The starting design is a 121-residue nanobody that sits against a mostly helical surface of its target, a Sel1 repeat family protein from a Gammaproteobacteria bacterium.

Target: MSAVAAPEQQVTVDLAGLQRNAQAGDRMAQYNLGVLCETGRHGVPMDKAEAVRWYRKSAEQGYENAQYNLGVLYLRGEGVEENREAALHWLGLAADQLNPAAISALEKLGVQKPDPDGE

Starting binder: QVQLQESGGGLVQAGGSLRLSCAASGRTSSIRFMGWFRQAPGTEREFVAAITWSNGRTYYADSVKGRFTISIDKAKNTVYLQMNSLKPEDTAVYYCAAYIRRSTTSFRFYWGQGTQVTVSS

Predicted complex (target, then binder):
């Protein structure tokens, strides 16, 4: 059973370079390292708490895929305590950038929750 | 507070084209993006395409990339979906949606009534 949430990288992973770039603040590198931590691939131990830490750094720099993944982890309580408000915050920022998974996630959350105040 | 009026659906042969329109009225200044979803019988509603209201950035589901084009006419408060090279699997009710987010936990989708698109083989 495979639970890959995002496409795997298709080329040889230079893990040391990725780690160096992530530590230097490259938001794509931070996102990619987060994915490896979340899935436990390419010699990286699976550690969802570490994935959350890398995703947060990337998401705080506006990287929409990290914002989406962080939002999902908060929604499910994986690697971080479940927190619906935090999930909606990060999913909303990703959706503002037209991240399609975030748009779909918010659409489904809106359908499942009543909206008591009509606008 | 946002009302959406769709048009343009119908029956078309595979390979054909249709153009859907969605006119928005009401408090349109609060819209972050507009887009299209679709739903075939027995399935969940799925995302098709979206366009940001402010700067016209677009995104498409993989299943429609290269065949569908979303566009906006701000003067008419209208979003369009040009659907080319239609396939039978595109058959669905197409819903226009407007997305508003006011705060961390306050978001809303407004929906049109849906327009049927049927693609015959």
């Amino acid at each position: 059973m495979s639970a890959v949430a995002a496409p795997e990288q298709q080329v040889t992973v230079d893990l040391a370079g990725l780690q160096r770039n992530a530590q230097a603040g490259d938001r794509m590198a931070q996102y990619n390292l987060g994915v490896l931590c979340e899935t436990g691939r390419h010699g990286v131990p699976m550690d969802k708490a570490e994935a959350v830490r890398w995703y947060r750094k990337s998401a705080e720099q506006g990287y929409e895929n990290a914002q989406y993944n962080l939002g999902v982890l908060y929604l499910r309580g994986e690697g971080v305590e479940e927190n619906r408000e935090a999930a909606l915050h990060w999913l909303g920022l990703a959706a503002d950038q037209l991240n399609p998974a975030a748009i779909s996630a918010l659409e489904k959350l809106g359908v499942q929750k009543p909206d008591p105040d009509g606008e | 507070q946002v009302q959406l009026q769709e048009s343009g659906g119908g029956l078309v042969q595979a390979g054909g084209s249709l153009r859907l329109s969605c006119a928005a009225s009401g408090r349109t200044s609060s819209i972050r993006f507009m887009g299209w979803f679709r739903q075939a019988p027995g399935t969940e509603r799925e995302f098709v395409a979206a366009i940001t209201w402010s700067n016209g950035r677009t995104y498409y589901a993989d299943s429609v990339k290269g065949r569908f084009t979303i566009s906006i006419d701000k003067a008419k408060n209208t979003v369009y979906l040009q659907m080319n090279s239609l396939k039978p699997e595109d058959t669905a009710v197409y819903y226009c949606a407007a997305y508003i987010r006011r705060s961390t936990t306050s978001f809303r989708f407004y929906w049109g009534q849906g327009t049927q698109v049927t693609v015959s083989s």

Numbering runs sequentially along each chain, without an antibody scheme. Binder F33, F37, F47 and Y59 cover a hydrophobic patch around target L98, P100 and I103, while CDR3 residues Y99, F107 and F109 gather around target L106. Binder E44, R45, R101 and R108 form salt bridges with target K108, E107, D96 and D115, respectively. All structures and outcomes here are computed, so experiments might disagree.

## Variant 1

Any binding penalty from I51L, R108M and F109T? Yes, a large one is predicted. Methionine cannot keep the salt bridge to target D115, and threonine offers target L106 and E107 less surface than phenylalanine. Either could matter, but the variant has no reliable pose to check.

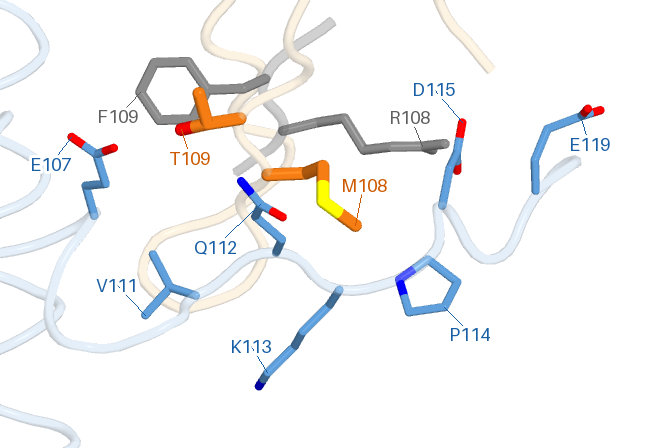
R108M and F109T near target E107 and D115, with old side chains gray, new ones orange and target residues blue. In every panel, a dashed line is a polar contact in that particular model; only those that persist from model to model count as bonds in the text.

## Variant 2

Keep, cut or indifferent on R102L, T105V and F107Y? Indifferent; predicted binding is flat. Y107 gains hydrogen bonds to the backbone of target L106 and V111, but binder positions 105 and 107 both leave target L88. Gains and losses may cancel.

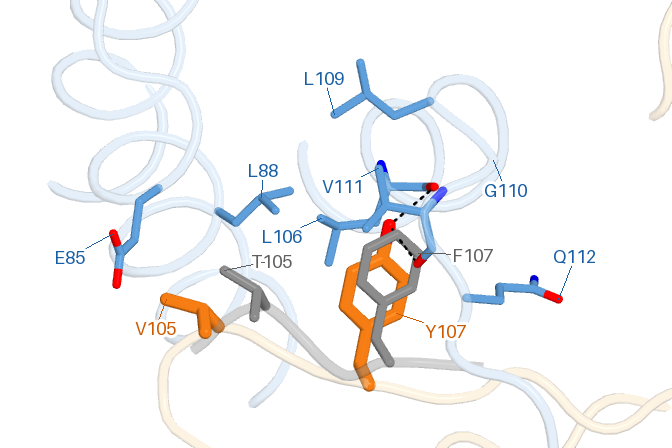
F107Y and T105V near target E85, L88, L106 and V111.

## Variant 3

Sort F33V, R102M and F109L: stronger binder, weaker binder or no change? Much weaker, as modelled. The two phenylalanines covered target A95, L98, I103, L106 and E107. Smaller side chains probably fill that space poorly, though their placement is uncertain.

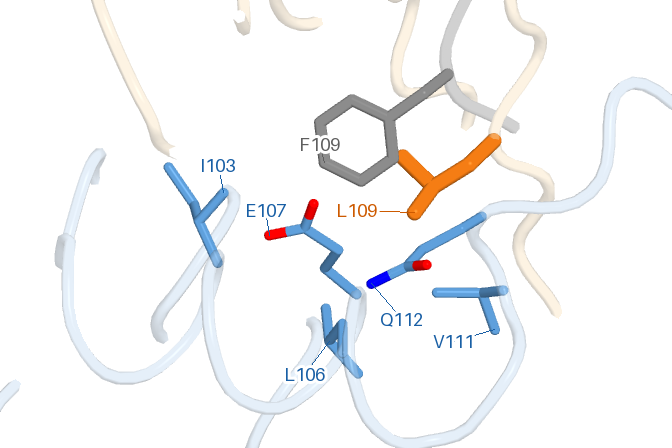
F109L near target I103, L106 and E107.

## Variant 4

Do A50F, Y59H and F109P carry a penalty? Yes, a heavy predicted one. No trustworthy pose emerges, but phenylalanine may crowd target L98 where alanine fitted, and proline removes a ring from target L106 while possibly distorting CDR3.

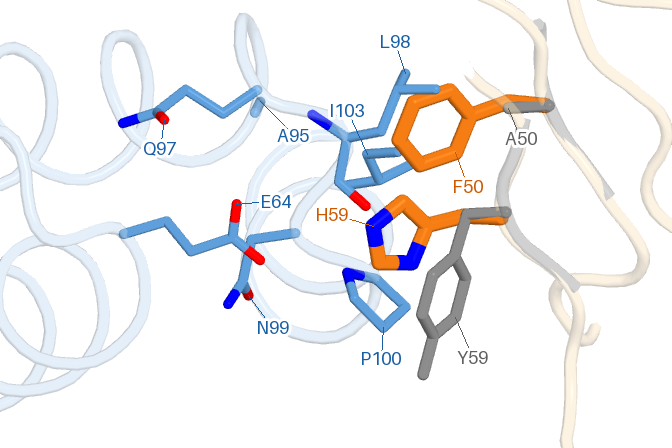
Y59H and A50F, laid onto the earlier design's pose, near target L98 and P100.

## Variant 5

What is the call on A50Y, F107I and R108N? Cut; predicted binding worsens. The swaps add bulk beside target L98, remove a ring from target L88 and L106, and take away the charge paired with target D115. With the pose unresolved, each remains a suspect.

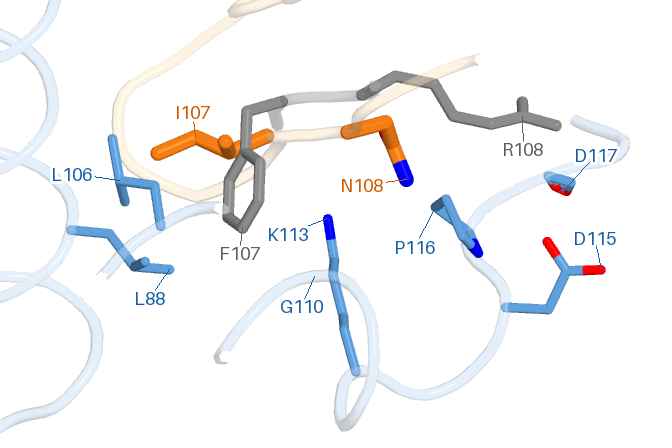
F107I and R108N near target L88, L106 and D115.

## Variant 6

Stronger, weaker or unchanged with T52M, Y99R and R108H? Weaker, by prediction. Y99 lay against target L106, a nonpolar neighbor that probably suits arginine poorly, and histidine is a less dependable partner for target D115. The new contacts cannot be assigned.

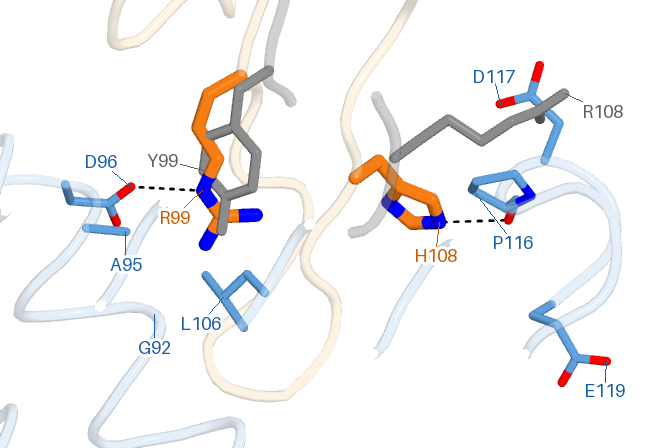
R108H and Y99R near target D96, L106 and E119.

## Variant 7

Any penalty from R57K and Y59R? None; the prediction is a large bonus, and this becomes the working design. R59 keeps tyrosine's packing against target L98 and P100, adding a salt bridge to target E64 and hydrogen bonds to the backbone of target Q97 and L98. Arginine suits such an edge, with a hydrocarbon stem for the patch and a charged tip for its polar rim. K57 only grazes the target, so R59 is the likelier cause, though neither swap is tested alone.

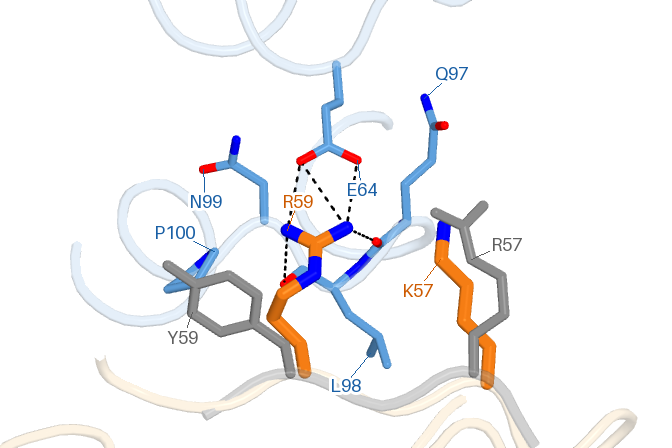
Y59R and R57K near target E64, Q97, L98 and P100.

## Variant 8

Keep, cut or indifferent on Y99A and R101K? Cut; modelled binding worsens. A99 no longer reaches target L106. K101 preserves the salt bridge to target D96 but loses arginine's packing and backbone hydrogen bond at target G92. Either loss could be responsible.

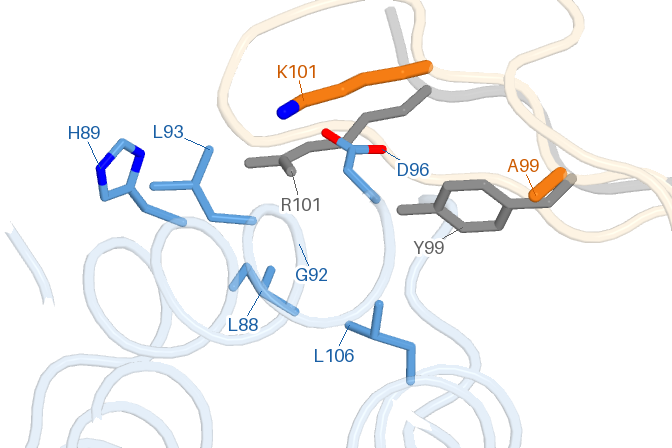
R101K and Y99A near target G92, D96 and L106.

## Variant 9

Which bin fits R102Y and S106G: stronger, weaker or no change? No predicted change. Y102 extends arginine's contact with target P116 to K113 and D115, while binder position 106 stays marginal. Extra contact with this target loop seems worth little.

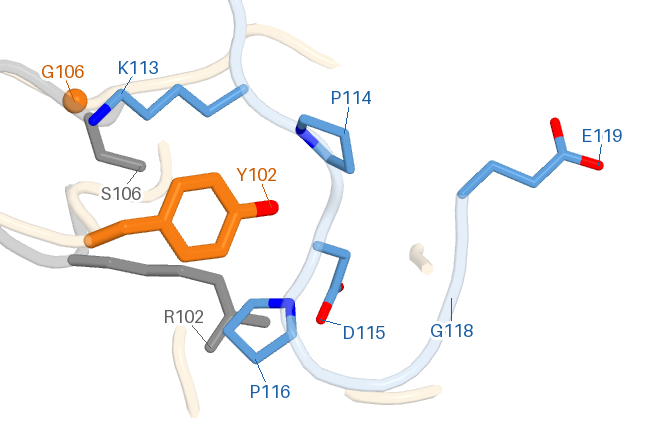
R102Y and S106G near target K113, D115 and P116.

## Variant 10

Is there a penalty for F33M and R59N? Yes, a large computed one. M33 still meets target L98 and I103, but the short, neutral N59 holds only target L98, giving up E64, Q97 and P100. That points toward position 59 without clearing the methionine.

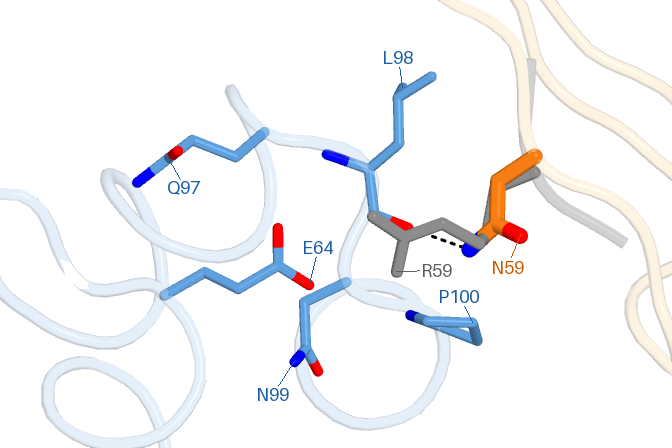
R59N near target E64, Q97, L98 and P100.

## Variant 11

What is the call on R101G and Y110W? Cut; binding is expected to worsen. Glycine abandons target G92 and D96, and tryptophan loses the hydrogen bond that Y110 makes to target D115 in the working design. Neither new residue makes a lasting contact in return.

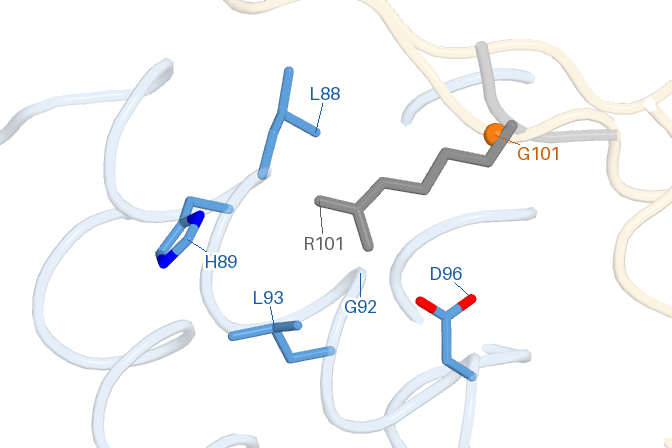
R101G near target G92 and D96.

## Variant 12

Sort R32N, R101T and R108Q: stronger, weaker or unchanged? Weaker, as predicted. In the working design, R32 and R101 both form salt bridges with target D96, which their neutral replacements scarcely reach. R108 was already marginal in this pose, so losing those bridges is the likelier explanation.

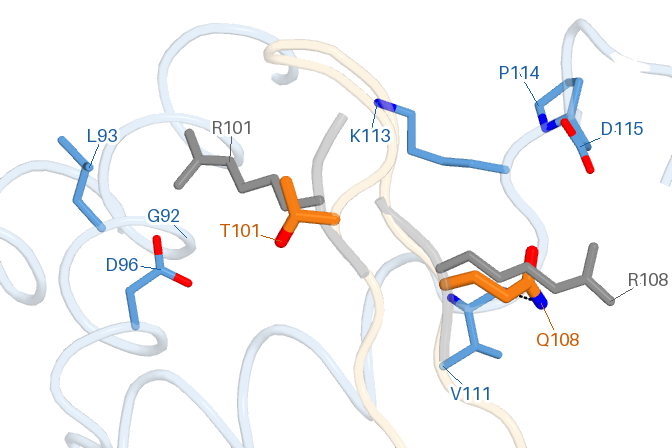
R101T and R108Q near target G92, D96 and D115.

## Variant 13

Any penalty from R32K, F107Y and F109Y? None; they bring a predicted bonus and join the working design. Both tyrosines stay against target L106 while adding hydrogen bonds to the target backbone, Y107 at L106 and G110, and Y109 at I103. These apparently outweigh K32's loss of the bridge to target D96. F107Y also appeared in the neutral variant 2, so it does not guarantee a gain.

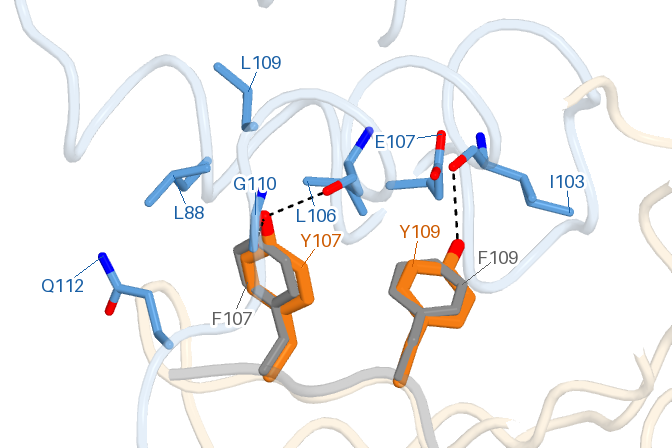
F107Y and F109Y near target I103, L106 and G110.

## Variant 14

Keep, cut or indifferent on R59Y, T105V and Y109F? Cut; predicted binding falls sharply. Y59 and F109 retain packing but lose their backbone hydrogen bonds, and V105 leaves target E85 and L88. Binder K57 takes over the bridge to target E64, which suggests that pairing this charge is not enough to offset the other losses.

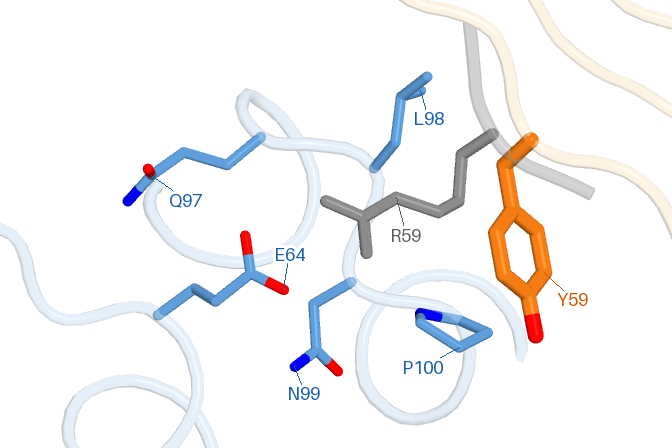
R59Y near target E64, Q97, L98 and P100.

## Variant 15

Stronger, weaker or no change with T52R and T104P? No change is predicted. R52 reaches the backbone of target D96 with a hydrogen bond, and P104 rests on target H89 as threonine did. Binder A50 slips off target L98, perhaps offsetting the gain.

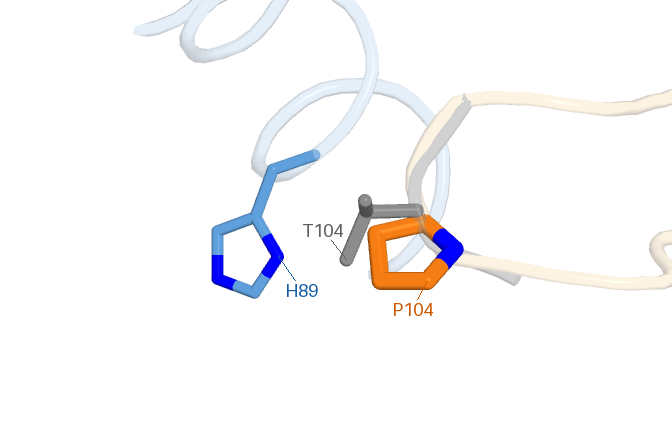
T104P beside target H89.

## Variant 16

Do R27S, T52Q and S106M cost anything? No, and no bonus is predicted either. Q52 bonds to the backbone of target D96 and lies against target L98, which threonine only brushed, while the other two positions stay peripheral. The contacts do not explain why nothing is gained.

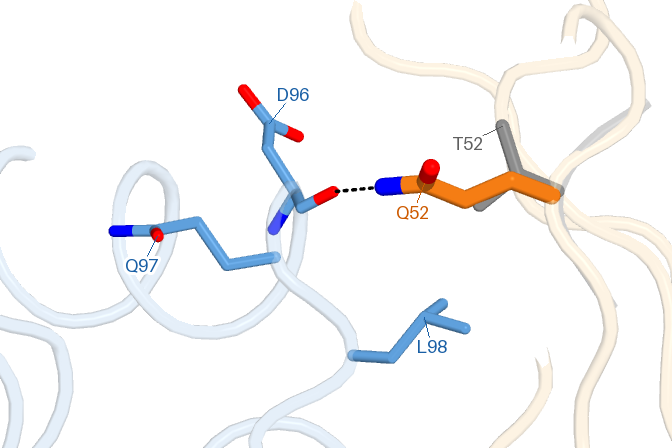
T52Q near target D96, Q97 and L98.

## Variant 17

What is the call on T52R, N55D and T104P? Keep; predicted binding improves, and all three enter the working design. R52 bonds to the backbone of target D96 and leans on target L98, while P104 stays on target H89. Only N55D separates this from variant 15, so it makes the difference here despite having no stable target contact. It might steady CDR2 by balancing nearby positive charges, but the contacts do not establish that.

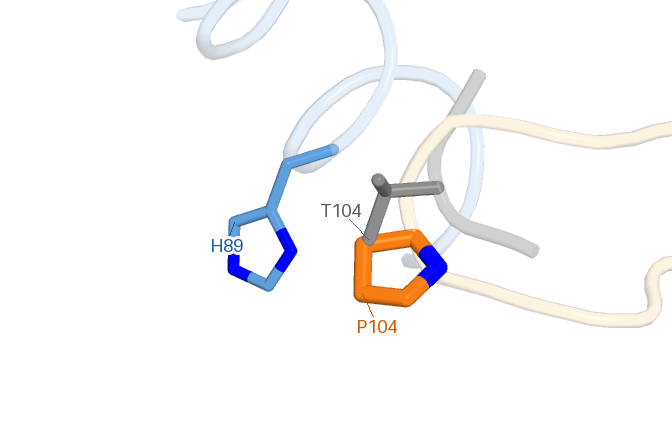
T104P next to target H89.

## What the target wants

The best design is variant 17, predicted to bind far better than the start. It carries R32K, T52R, N55D, R57K, Y59R, T104P, F107Y and F109Y.

Final binder: QVQLQESGGGLVQAGGSLRLSCAASGRTSSIKFMGWFRQAPGTEREFVAAIRWSDGKTRYADSVKGRFTISIDKAKNTVYLQMNSLKPEDTAVYYCAAYIRRSPTSYRYYWGQGTQVTVSS

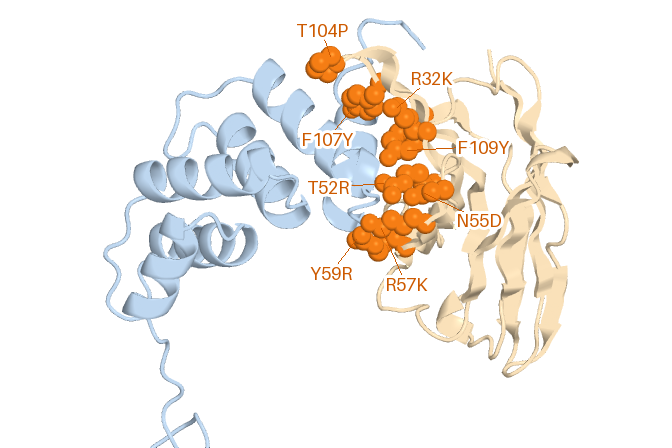
The final complex, with the target pale blue, the binder pale orange and side chains that differ from the start as orange spheres.

The predictions favor hydrophobic cover for target L98, P100, I103 and L106, edged with polar bonds. Binder F33, F37, F47 and Y99 supply the cover, and tyrosines at 107 and 109 combine packing with hydrogen bonds to the target backbone. Arginine is favored at binder 59, facing target E64, and at 101, facing target D96. Aspartate at binder 55 helps alongside R52 and P104.

The same predictions argue against losing the rings at binder 33, 99 or 109, replacing R59 or R101, or putting bulk at 50. Every variant replacing R108 also fares worse. All of these swaps come with others, so the blame on any one remains an inference.